# Antibody Fv variants against Falsibacillus GTP cyclohydrolase

Target, Falsibacillus GTP cyclohydrolase (possibly a single domain): MLIVDLDFKHPNQEMEQIHEQHLKFLKKYYENKTFMTSGPKLSANGGIIVAGNISRARLEEILKEDPYYQNGFMEFRIIEFSSTLVSSDIGVFFQEEIV

Starting heavy (HC) and light (LC) chains, each numbered sequentially: VH: DVQLQESGPSLVKPSQTLSLTCSVTGDIVFLYLWSWIRKFPGNRLEYMGFVFPYGWIAYNPSLKSRISITRDTSKNQYYLDLNSVTTEDTATYYCANTFSGYWGQGTLVTVSA VL: DIVLTQSPATLSVTPGNSVSLSCRASQSVKNFLHWYQQKSHESPRLLIKYATERLSGIPSRFSGSGSGTDFTLSINSVETEDFGMYFCQQSRDDGRTFGGGTKLEIK

Predicted complex (target, then binder):
Amino acid sequence: MLIVDLDFKHPNQEMEQIHEQHLKFLKKYYENKTFMTSGPKLSANGGIIVAGNISRARLEEILKEDPYYQNGFMEFRIIEFSSTLVSSDIGVFFQEEIV
Amino acid sequence: DVQLQESGPSLVKPSQTLSLTCSVTGDIVFLYLWSWIRKFPGNRLEYMGFVFPYGWIAYNPSLKSRISITRDTSKNQYYLDLNSVTTEDTATYYCANTFSGYWGQGTLVTVSA
Amino acid sequence: DIVLTQSPATLSVTPGNSVSLSCRASQSVKNFLHWYQQKSHESPRLLIKYATERLSGIPSRFSGSGSGTDFTLSINSVETEDFGMYFCQQSRDDGRTFGGGTKLEIK
């Protein structure tokens, strides 16, 4: 399992102008199931992406395709972990309920 | 389709805080930029501020001392607080997604004693 | 603040004719200039972003041009649904100021 911690610079008009390209990047990797879930942090600036079934090296290459990264607005760090304990009754451990 | 709805009081007394909520429904678009804009009597528009999808907030400098914009991404709600209002803050208040051009219907807020 | 001056304040036109609306900025806004339409009792509608980029669903009779300080919205062959207020708006700075608007009305 891979967790991506996204850190963004203070926004500017150039970042705003390329935001739609950033959304297209995210959509591409949701459609091919590389990204399992992502969203903004609730109590801090930045975002989280959860990815599976991919090597760290390949995920780094993918994250560098993000227009925000390419234009210097975003940095990332990747955390690898082994999923050794999983709830038997819940498909995704990262949610409290399934809708 | 994205739908936006402003809610809050239609009448506020001078010196109080004006508090509005923008609720977003339809397709979940938590990564878009959300803005507050107001229209004064006489067709003058003023951009108040906005929330970047990853948490940064930018304010119109003329309002910076008395405006606060917050969000609850779990509810898809965006909040506006405008402190120390005067009758000059009487306006129609809109929330909007500036990238897609979607705007709420607006809510008229009157500031009067 | 960056001041946007729109001219004319009112433009009367017969449907079928073409018009140009002017927006002048007090300092360069590069291409960070956007055009809105607001009809009576409706919310504003974004027509053109970044000076020249027409949004999806906006009729091709609308076009934007200019950069820096001088910007134009052109409407070829005005239709009856085009009457209303037109605003320019800059996003070069956090003030994100609007122009005073041009009222497009039937002649």

All structures and statements about binding below came from computation, not experiment.

## HC p.Leu33Ile

The first variant altered HC Leu33, which packed against target Glu16 and His19 in CDR-H1. The mutation was predicted to be neutral, so the starting design remained the incumbent, or best so far. Isoleucine kept both contacts, suggesting that either aliphatic shape fitted, and LC Lys49 gained a salt bridge to target Glu20.

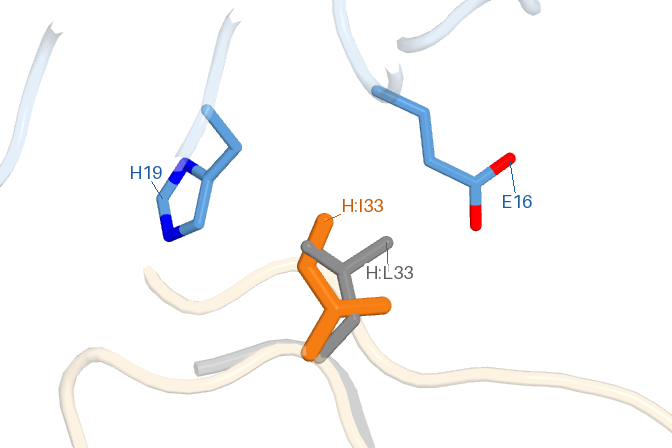
HC p.Leu33Ile beside target Glu16 and His19, with the old side chain gray, the new one orange and target residues blue. Each close-up shows one of several predicted models, with close polar atoms joined by dashes; some don't hold up in repeat predictions, and the text doesn't count them.

## HC p.Tyr32Leu

HC Tyr32 only grazed target His19. Replacing it with leucine was expected neither to help nor to hurt. Leucine made no lasting contact, but there had probably been little to lose. The bridge from LC Lys49 to target Glu20 reappeared, again without evident benefit.

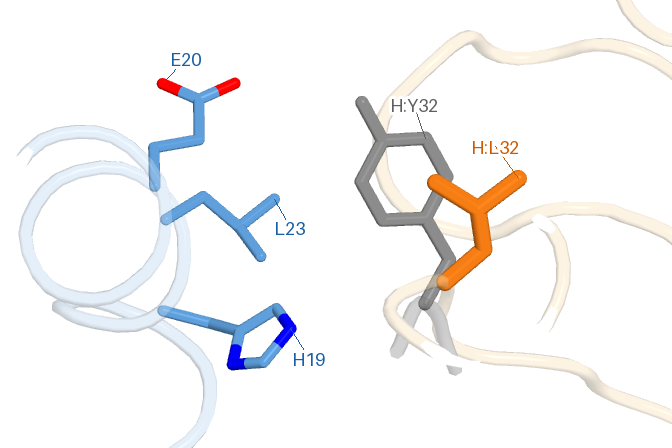
HC p.Tyr32Leu with target His19, Glu20 and Leu23.

## HC p.Leu31His, p.Pro53Thr; LC p.Asn31Leu

HC Leu31 packed on target Leu23 and hydrogen-bonded through its backbone to His19. HC Pro53 also rested on that histidine, while LC Asn31 brushed target Gln17.

The combination was predicted to be deleterious. HC His31 scarcely reached target His19, HC Thr53 lay against target Pro40, and LC Leu31 had no stable partner. HC Phe30 left target Pro40 and took over the former contacts of HC Leu31, and HC Tyr54 lost target His22. The HC loops appeared to have shifted unfavorably, though no single mutation could be blamed.

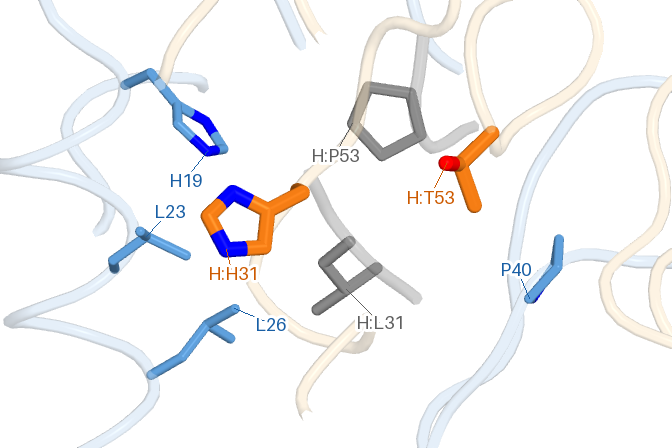
HC p.Pro53Thr and p.Leu31His with target His19, Leu23, Leu26 and Pro40.

## HC p.Phe52Met, p.Tyr54His; LC p.Phe32Asn, p.Tyr50His

In CDR-H2, HC Tyr54 packed against target Phe8, His22, Gly46 and Gly47, with a hydrogen bond to His22 and a backbone-to-backbone one to Gly46. HC Phe52, LC Phe32 and LC Tyr50 lay on target Pro11, Gln13 and Gln17, respectively.

Replacing all four was expected to hurt severely. No reliable binding arrangement emerged, possibly because so much aromatic packing was disturbed at once.

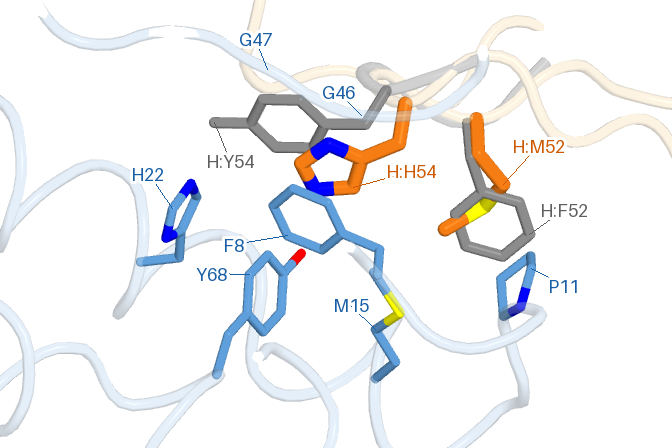
HC p.Tyr54His and p.Phe52Met, overlaid on the incumbent's pose, with target Phe8, Pro11, Met15, His22, Gly46, Gly47 and Tyr68.

## LC p.Asp93Asn

LC Asp93, in CDR-L3, made marginal contact with target Gln13. Removing its charge was predicted to be neutral. Asparagine formed no persistent contact, consistent with a peripheral position, and LC Lys49 again paired with target Glu20.

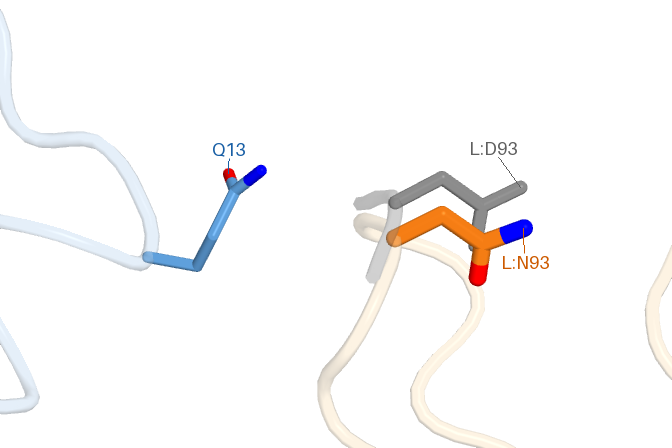
LC p.Asp93Asn near target Gln13.

## HC p.Leu31Ile, p.Leu33Tyr, p.Phe52Leu; LC p.Arg92Gln

The three HC residues together covered target Pro11, Glu16, His19 and Leu23, and the backbone of LC Arg92 hydrogen-bonded to target Gln13.

This variant was expected to hurt binding. HC Ile31 disengaged, HC Tyr33 retained only target His19, and LC Gln92 merely skimmed target Gln13. HC Leu52 packed on target Pro11 and Glu16, which apparently did not offset losses that included two backbone hydrogen bonds.

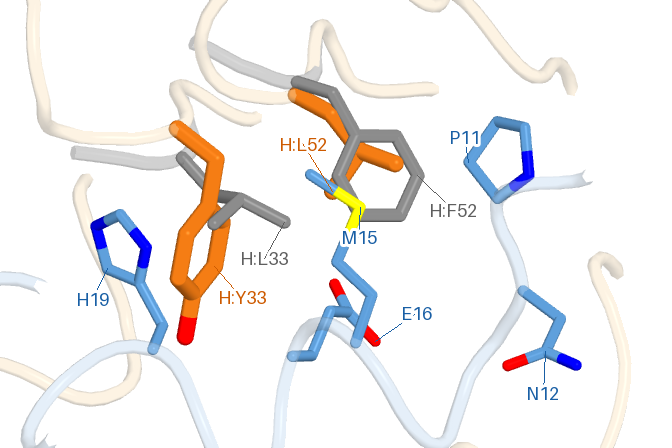
HC p.Phe52Leu and p.Leu33Tyr with target Pro11, Asn12, Met15, Glu16 and His19.

## HC p.Tyr54Phe; LC p.Asn31Lys, p.Asp93Met

HC Tyr54 was hydrogen-bonded to target His22, whereas LC Asn31 and Asp93 only brushed target Gln17 and Gln13. The three mutations were predicted to be strongly deleterious, and the complex could not be modelled with confidence. Keeping a large ring without its hydroxyl may have been costly here, but the LC mutations could not be excluded.

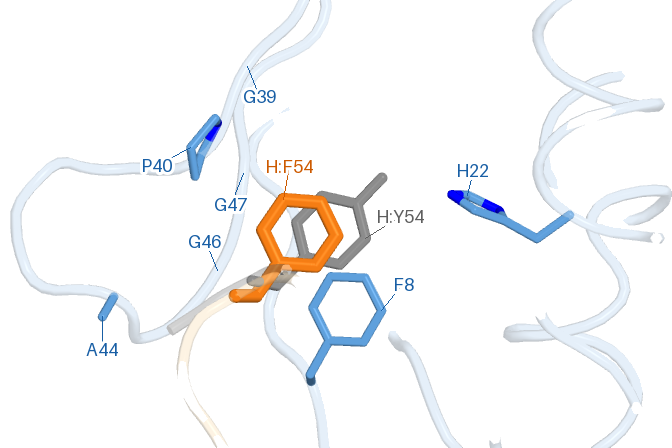
HC p.Tyr54Phe with target Phe8, His22, Gly39, Pro40, Ala44, Gly46 and Gly47.

## HC p.Phe52Ile

HC Phe52 packed on target Pro11. Isoleucine at this position was expected to hurt. It held no steady contact, HC Phe30 moved from target Pro40 to Leu23, and HC Tyr54 stopped packing on target His22. These shifts suggested that isoleucine unsettled the neighboring loops in this background.

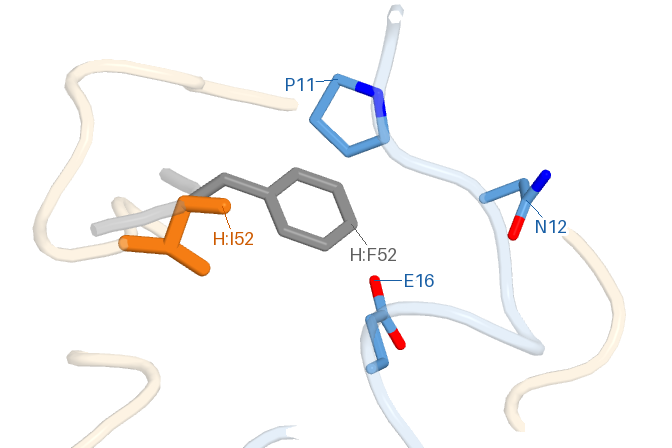
HC p.Phe52Ile with target Pro11, Asn12 and Glu16.

## HC p.Ser100Arg

HC Ser100, in CDR-H3, had no consistent target contact. Arginine was predicted to be beneficial, and this variant became the incumbent. The longer side chain only just reached target Glu20, so the contacts explained little, although a positive charge plausibly suited this acidic stretch of helix.

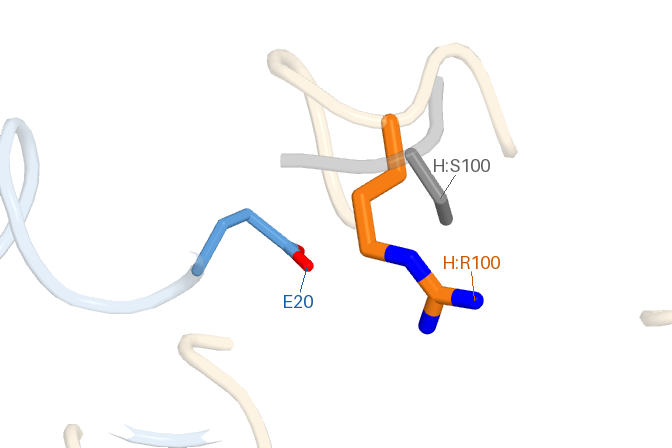
HC p.Ser100Arg near target Glu20.

## HC p.Leu33Lys

In the new incumbent, HC Leu33 packed on target Glu16. The prediction for lysine was neutral, and it was not kept. It formed a salt bridge with Glu16, while HC Phe99 lost that residue and HC Trp56 gained it. Other contacts also came and went, and the cost of partly burying a charge may have cancelled the pairing.

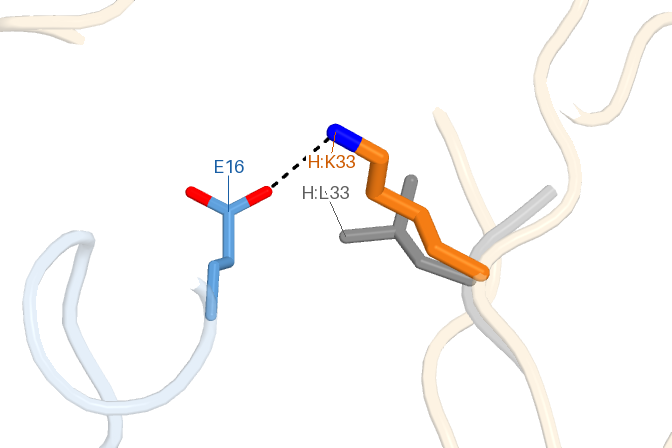
HC p.Leu33Lys with target Glu16.

## HC p.Phe52Leu, p.Pro53Ser, p.Tyr54Phe, p.Trp56Met

HC Phe52 now packed on target Met15, Glu16, His19 and Tyr68, and HC Pro53 on His19. HC Tyr54 kept its hydrogen bonds to target His22 and Gly46, while HC Trp56 covered target Pro11, Asn12, Gln13 and Met15.

Changing all four was expected to hurt greatly. No dependable pose was obtained, perhaps because most of the CDR-H2 contact surface had been altered together.

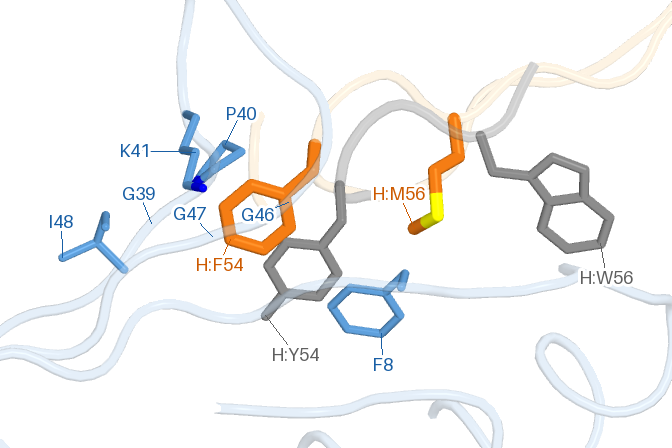
HC p.Tyr54Phe and p.Trp56Met, overlaid on the incumbent's pose, with target Phe8, Gly39, Pro40, Lys41, Gly46, Gly47 and Ile48.

## HC p.Phe30Ile, p.Phe52Leu; LC p.Phe32Ala, p.Ser91Arg

HC Phe30 rested on target Pro40, and HC Phe52 on the patch around target Met15. LC Phe32 packed on target Gln13, which LC Ser91 touched lightly.

The set was predicted to be deleterious. HC Ile30 preserved its contact, but HC Leu52 only grazed target Pro11 and Asn12, and LC Ala32 lost contact. A new salt bridge from LC Arg91 to target Glu16 seemingly failed to compensate for the missing packing.

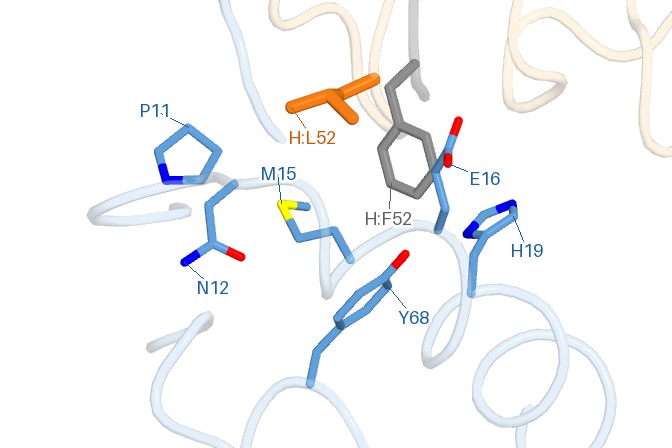
HC p.Phe52Leu with target Pro11, Asn12, Met15, Glu16, His19 and Tyr68.

## HC p.Phe52Thr

Here HC Phe52, lying against target Met15, Glu16, His19 and Tyr68, was mutated alone. Threonine was predicted to be neutral and was not adopted. It retained only Met15, and LC Phe32 lost target Gln13. However, HC Trp56 and LC Tyr50 gained hydrogen bonds to target His10 and Glu14, respectively, and HC Phe99 packed on target Glu20. The ring thus seemed dispensable when other contacts compensated.

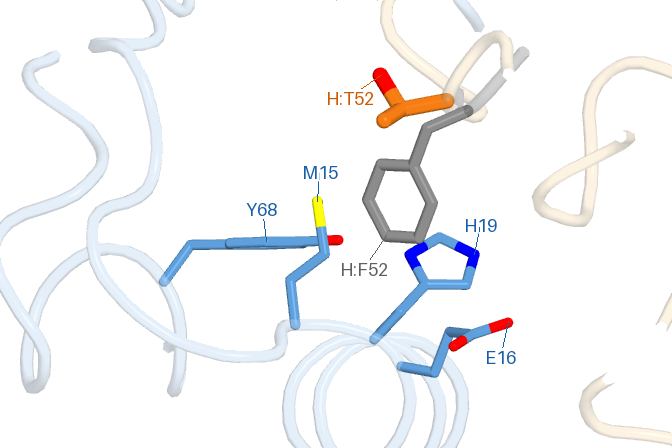
HC p.Phe52Thr with target Met15, Glu16, His19 and Tyr68.

## HC p.Leu31Ala; LC p.Tyr50Gln, p.Asp93Arg, p.Arg96Ser

The HC Leu31 backbone bonded to target His19, and LC Tyr50 packed on target Gln17 and bonded to its backbone. LC Asp93 brushed target Gln13, while LC Arg96 hydrogen-bonded to it and formed a salt bridge with target Glu16.

Together these mutations were expected to hurt. HC Ala31 kept the backbone bond and LC Gln50 still engaged target Gln17, but LC Arg93 and Ser96 hardly reached target Gln13. Losing the LC Arg96 interactions was a plausible cause, despite a new bridge from LC Arg92 to target Glu14.

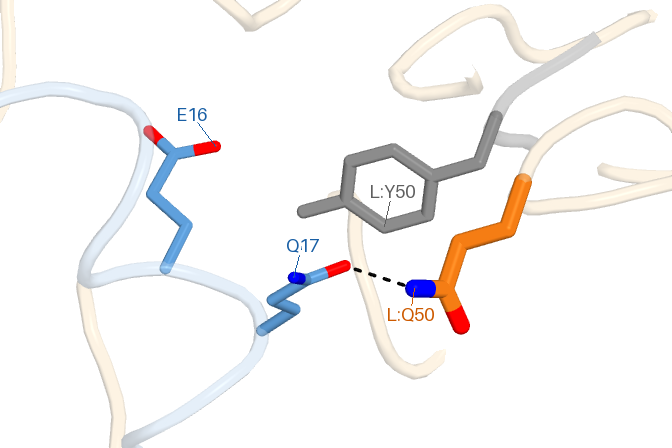
LC p.Tyr50Gln with target Glu16 and Gln17.

## HC p.Phe30Ile, p.Tyr54Ser; LC p.Asp93Tyr, p.Arg96Gly

HC Phe30 and Tyr54 both packed on target Pro40, the tyrosine also engaging target Phe8, His22, Gly46 and Gly47. LC Asp93 lay near target Gln13, and LC Arg96 paired with target Glu16.

The predicted effect was severely deleterious, with no trustworthy model of the complex. Removing CDR-H2 packing and the CDR-L3 salt bridge together may have left too little to orient the antibody.

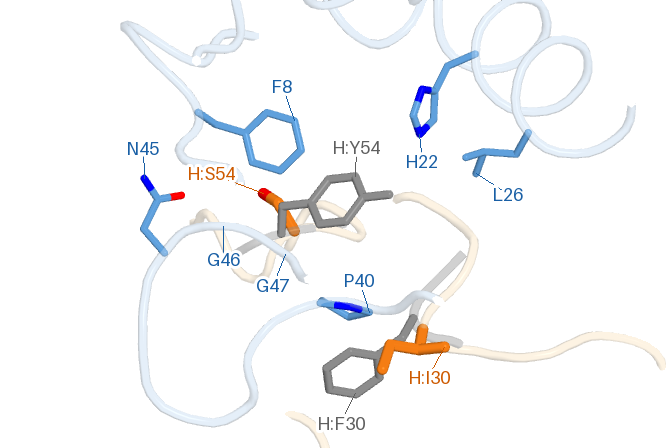
HC p.Tyr54Ser and p.Phe30Ile with target Phe8, His22, Leu26, Pro40, Asn45, Gly46 and Gly47.

## HC p.Pro53Ile, p.Tyr54Ala, p.Gly55Asn

HC Pro53 rested on target His19, HC Tyr54 packed around target Phe8 and bonded to His22 and Gly46, and HC Gly55 grazed target Asn45.

This variant was predicted to be beneficial and replaced the incumbent. HC Ile53 packed on target Phe8, Met15 and Tyr68, taking the last two from HC Phe52. HC Ala54 touched target Phe8 and Pro11 without the tyrosine's hydrogen bonds, HC Asn55 stayed marginal, and LC Lys30 gained a salt bridge to target Glu14. Isoleucine may have supplied a hydrophobic anchor that the earlier HC Tyr54 replacements lacked, although the three mutations were never separated.

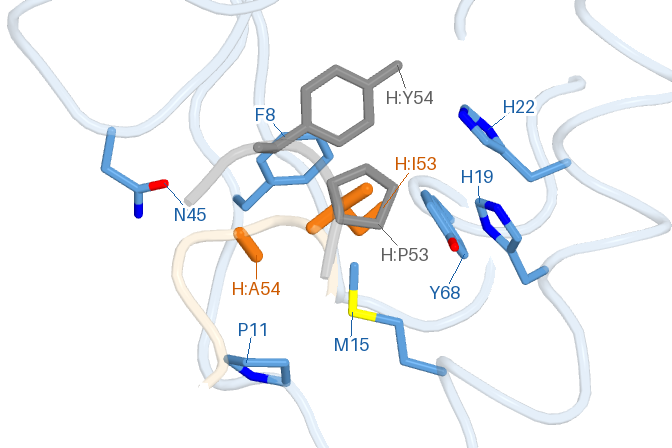
HC p.Tyr54Ala and p.Pro53Ile with target Phe8, Pro11, Met15, His19, His22, Asn45 and Tyr68.

## HC p.Phe30His, p.Tyr32His; LC p.Arg92Asn, p.Asp93Thr

HC Phe30 and Tyr32 packed on target Pro40 and Leu23, respectively, while LC Arg92 and Asp93 made only glancing contact with target Gln13.

The combination was expected to help and was carried forward. HC His30 stayed on target Pro40, HC His32 lightly touched target His19, Glu20 and Leu23, and LC Thr93 had no stable contact. LC Asn92 hydrogen-bonded to target Gln13 through backbone and side chain, and HC Arg100 formed a salt bridge with target Glu20. These polar gains may have outweighed the lost LC Lys30 bridge and the lost contacts of HC Trp56 and LC Asp94 with target Gln13.

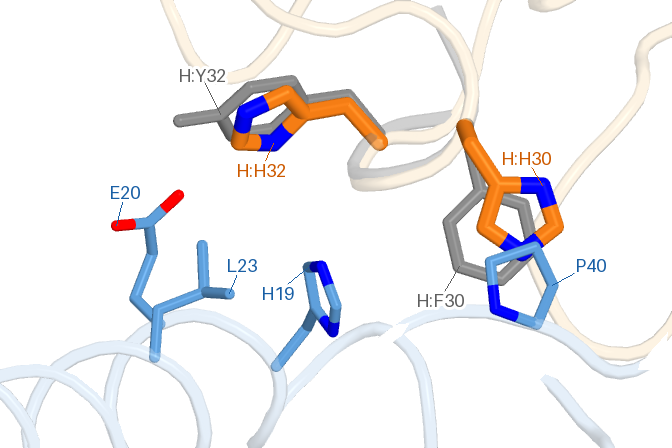
HC p.Tyr32His and p.Phe30His with target His19, Glu20, Leu23 and Pro40.

## The resulting design

This variant was the overall best, carrying HC p.Phe30His, p.Tyr32His, p.Pro53Ile, p.Tyr54Ala, p.Gly55Asn and p.Ser100Arg with LC p.Arg92Asn and p.Asp93Thr. It was predicted to bind far better than the starting design, though its modelled interface was only moderately confident.

Its sequences: VH: DVQLQESGPSLVKPSQTLSLTCSVTGDIVHLHLWSWIRKFPGNRLEYMGFVFIANWIAYNPSLKSRISITRDTSKNQYYLDLNSVTTEDTATYYCANTFRGYWGQGTLVTVSA VL: DIVLTQSPATLSVTPGNSVSLSCRASQSVKNFLHWYQQKSHESPRLLIKYATERLSGIPSRFSGSGSGTDFTLSINSVETEDFGMYFCQQSNTDGRTFGGGTKLEIK

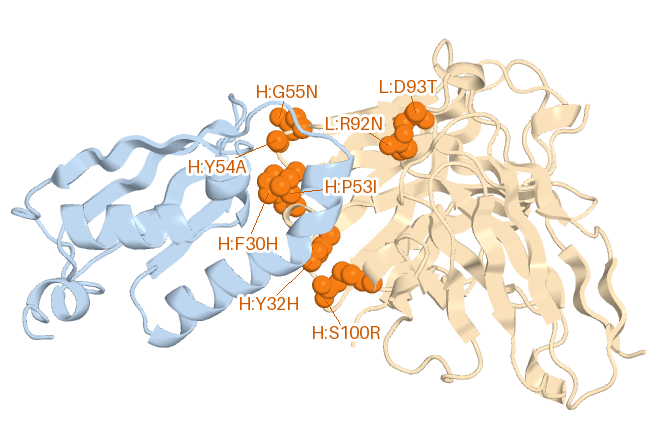
The whole complex, with the target pale blue, the binder pale orange and side chains differing from the start as orange spheres.

## What the predictions favored

The predictions favored hydrophobic packing on target Phe8, Met15, His19 and Tyr68, supplied by HC Ile53 beside a small Ala54. Rings completed this surface: HC Phe52 on target Glu16 and His19, HC Trp56 on target Pro11 and Asn12, and HC His30 on target Pro40.

Along the target helix, the preferred design paired Glu16 with LC Arg96 and Glu20 with HC Arg100, with HC Leu33 and Phe99 also packing on Glu16. Target Gln13 accepted a polar partner in LC Asn92, target His19 bonded to the HC Leu31 backbone, and aromatic LC Phe32 and Tyr50 covered target Gln17. Only HC Arg100 was shown to improve the prediction on its own.

The predictions argued against replacing several interface aromatics at once, removing LC Arg96, or changing HC Tyr54 without supplying other packing, though these warnings rested on combined mutations. Extra salt bridges to target Glu16 brought no predicted gain when existing packing was lost.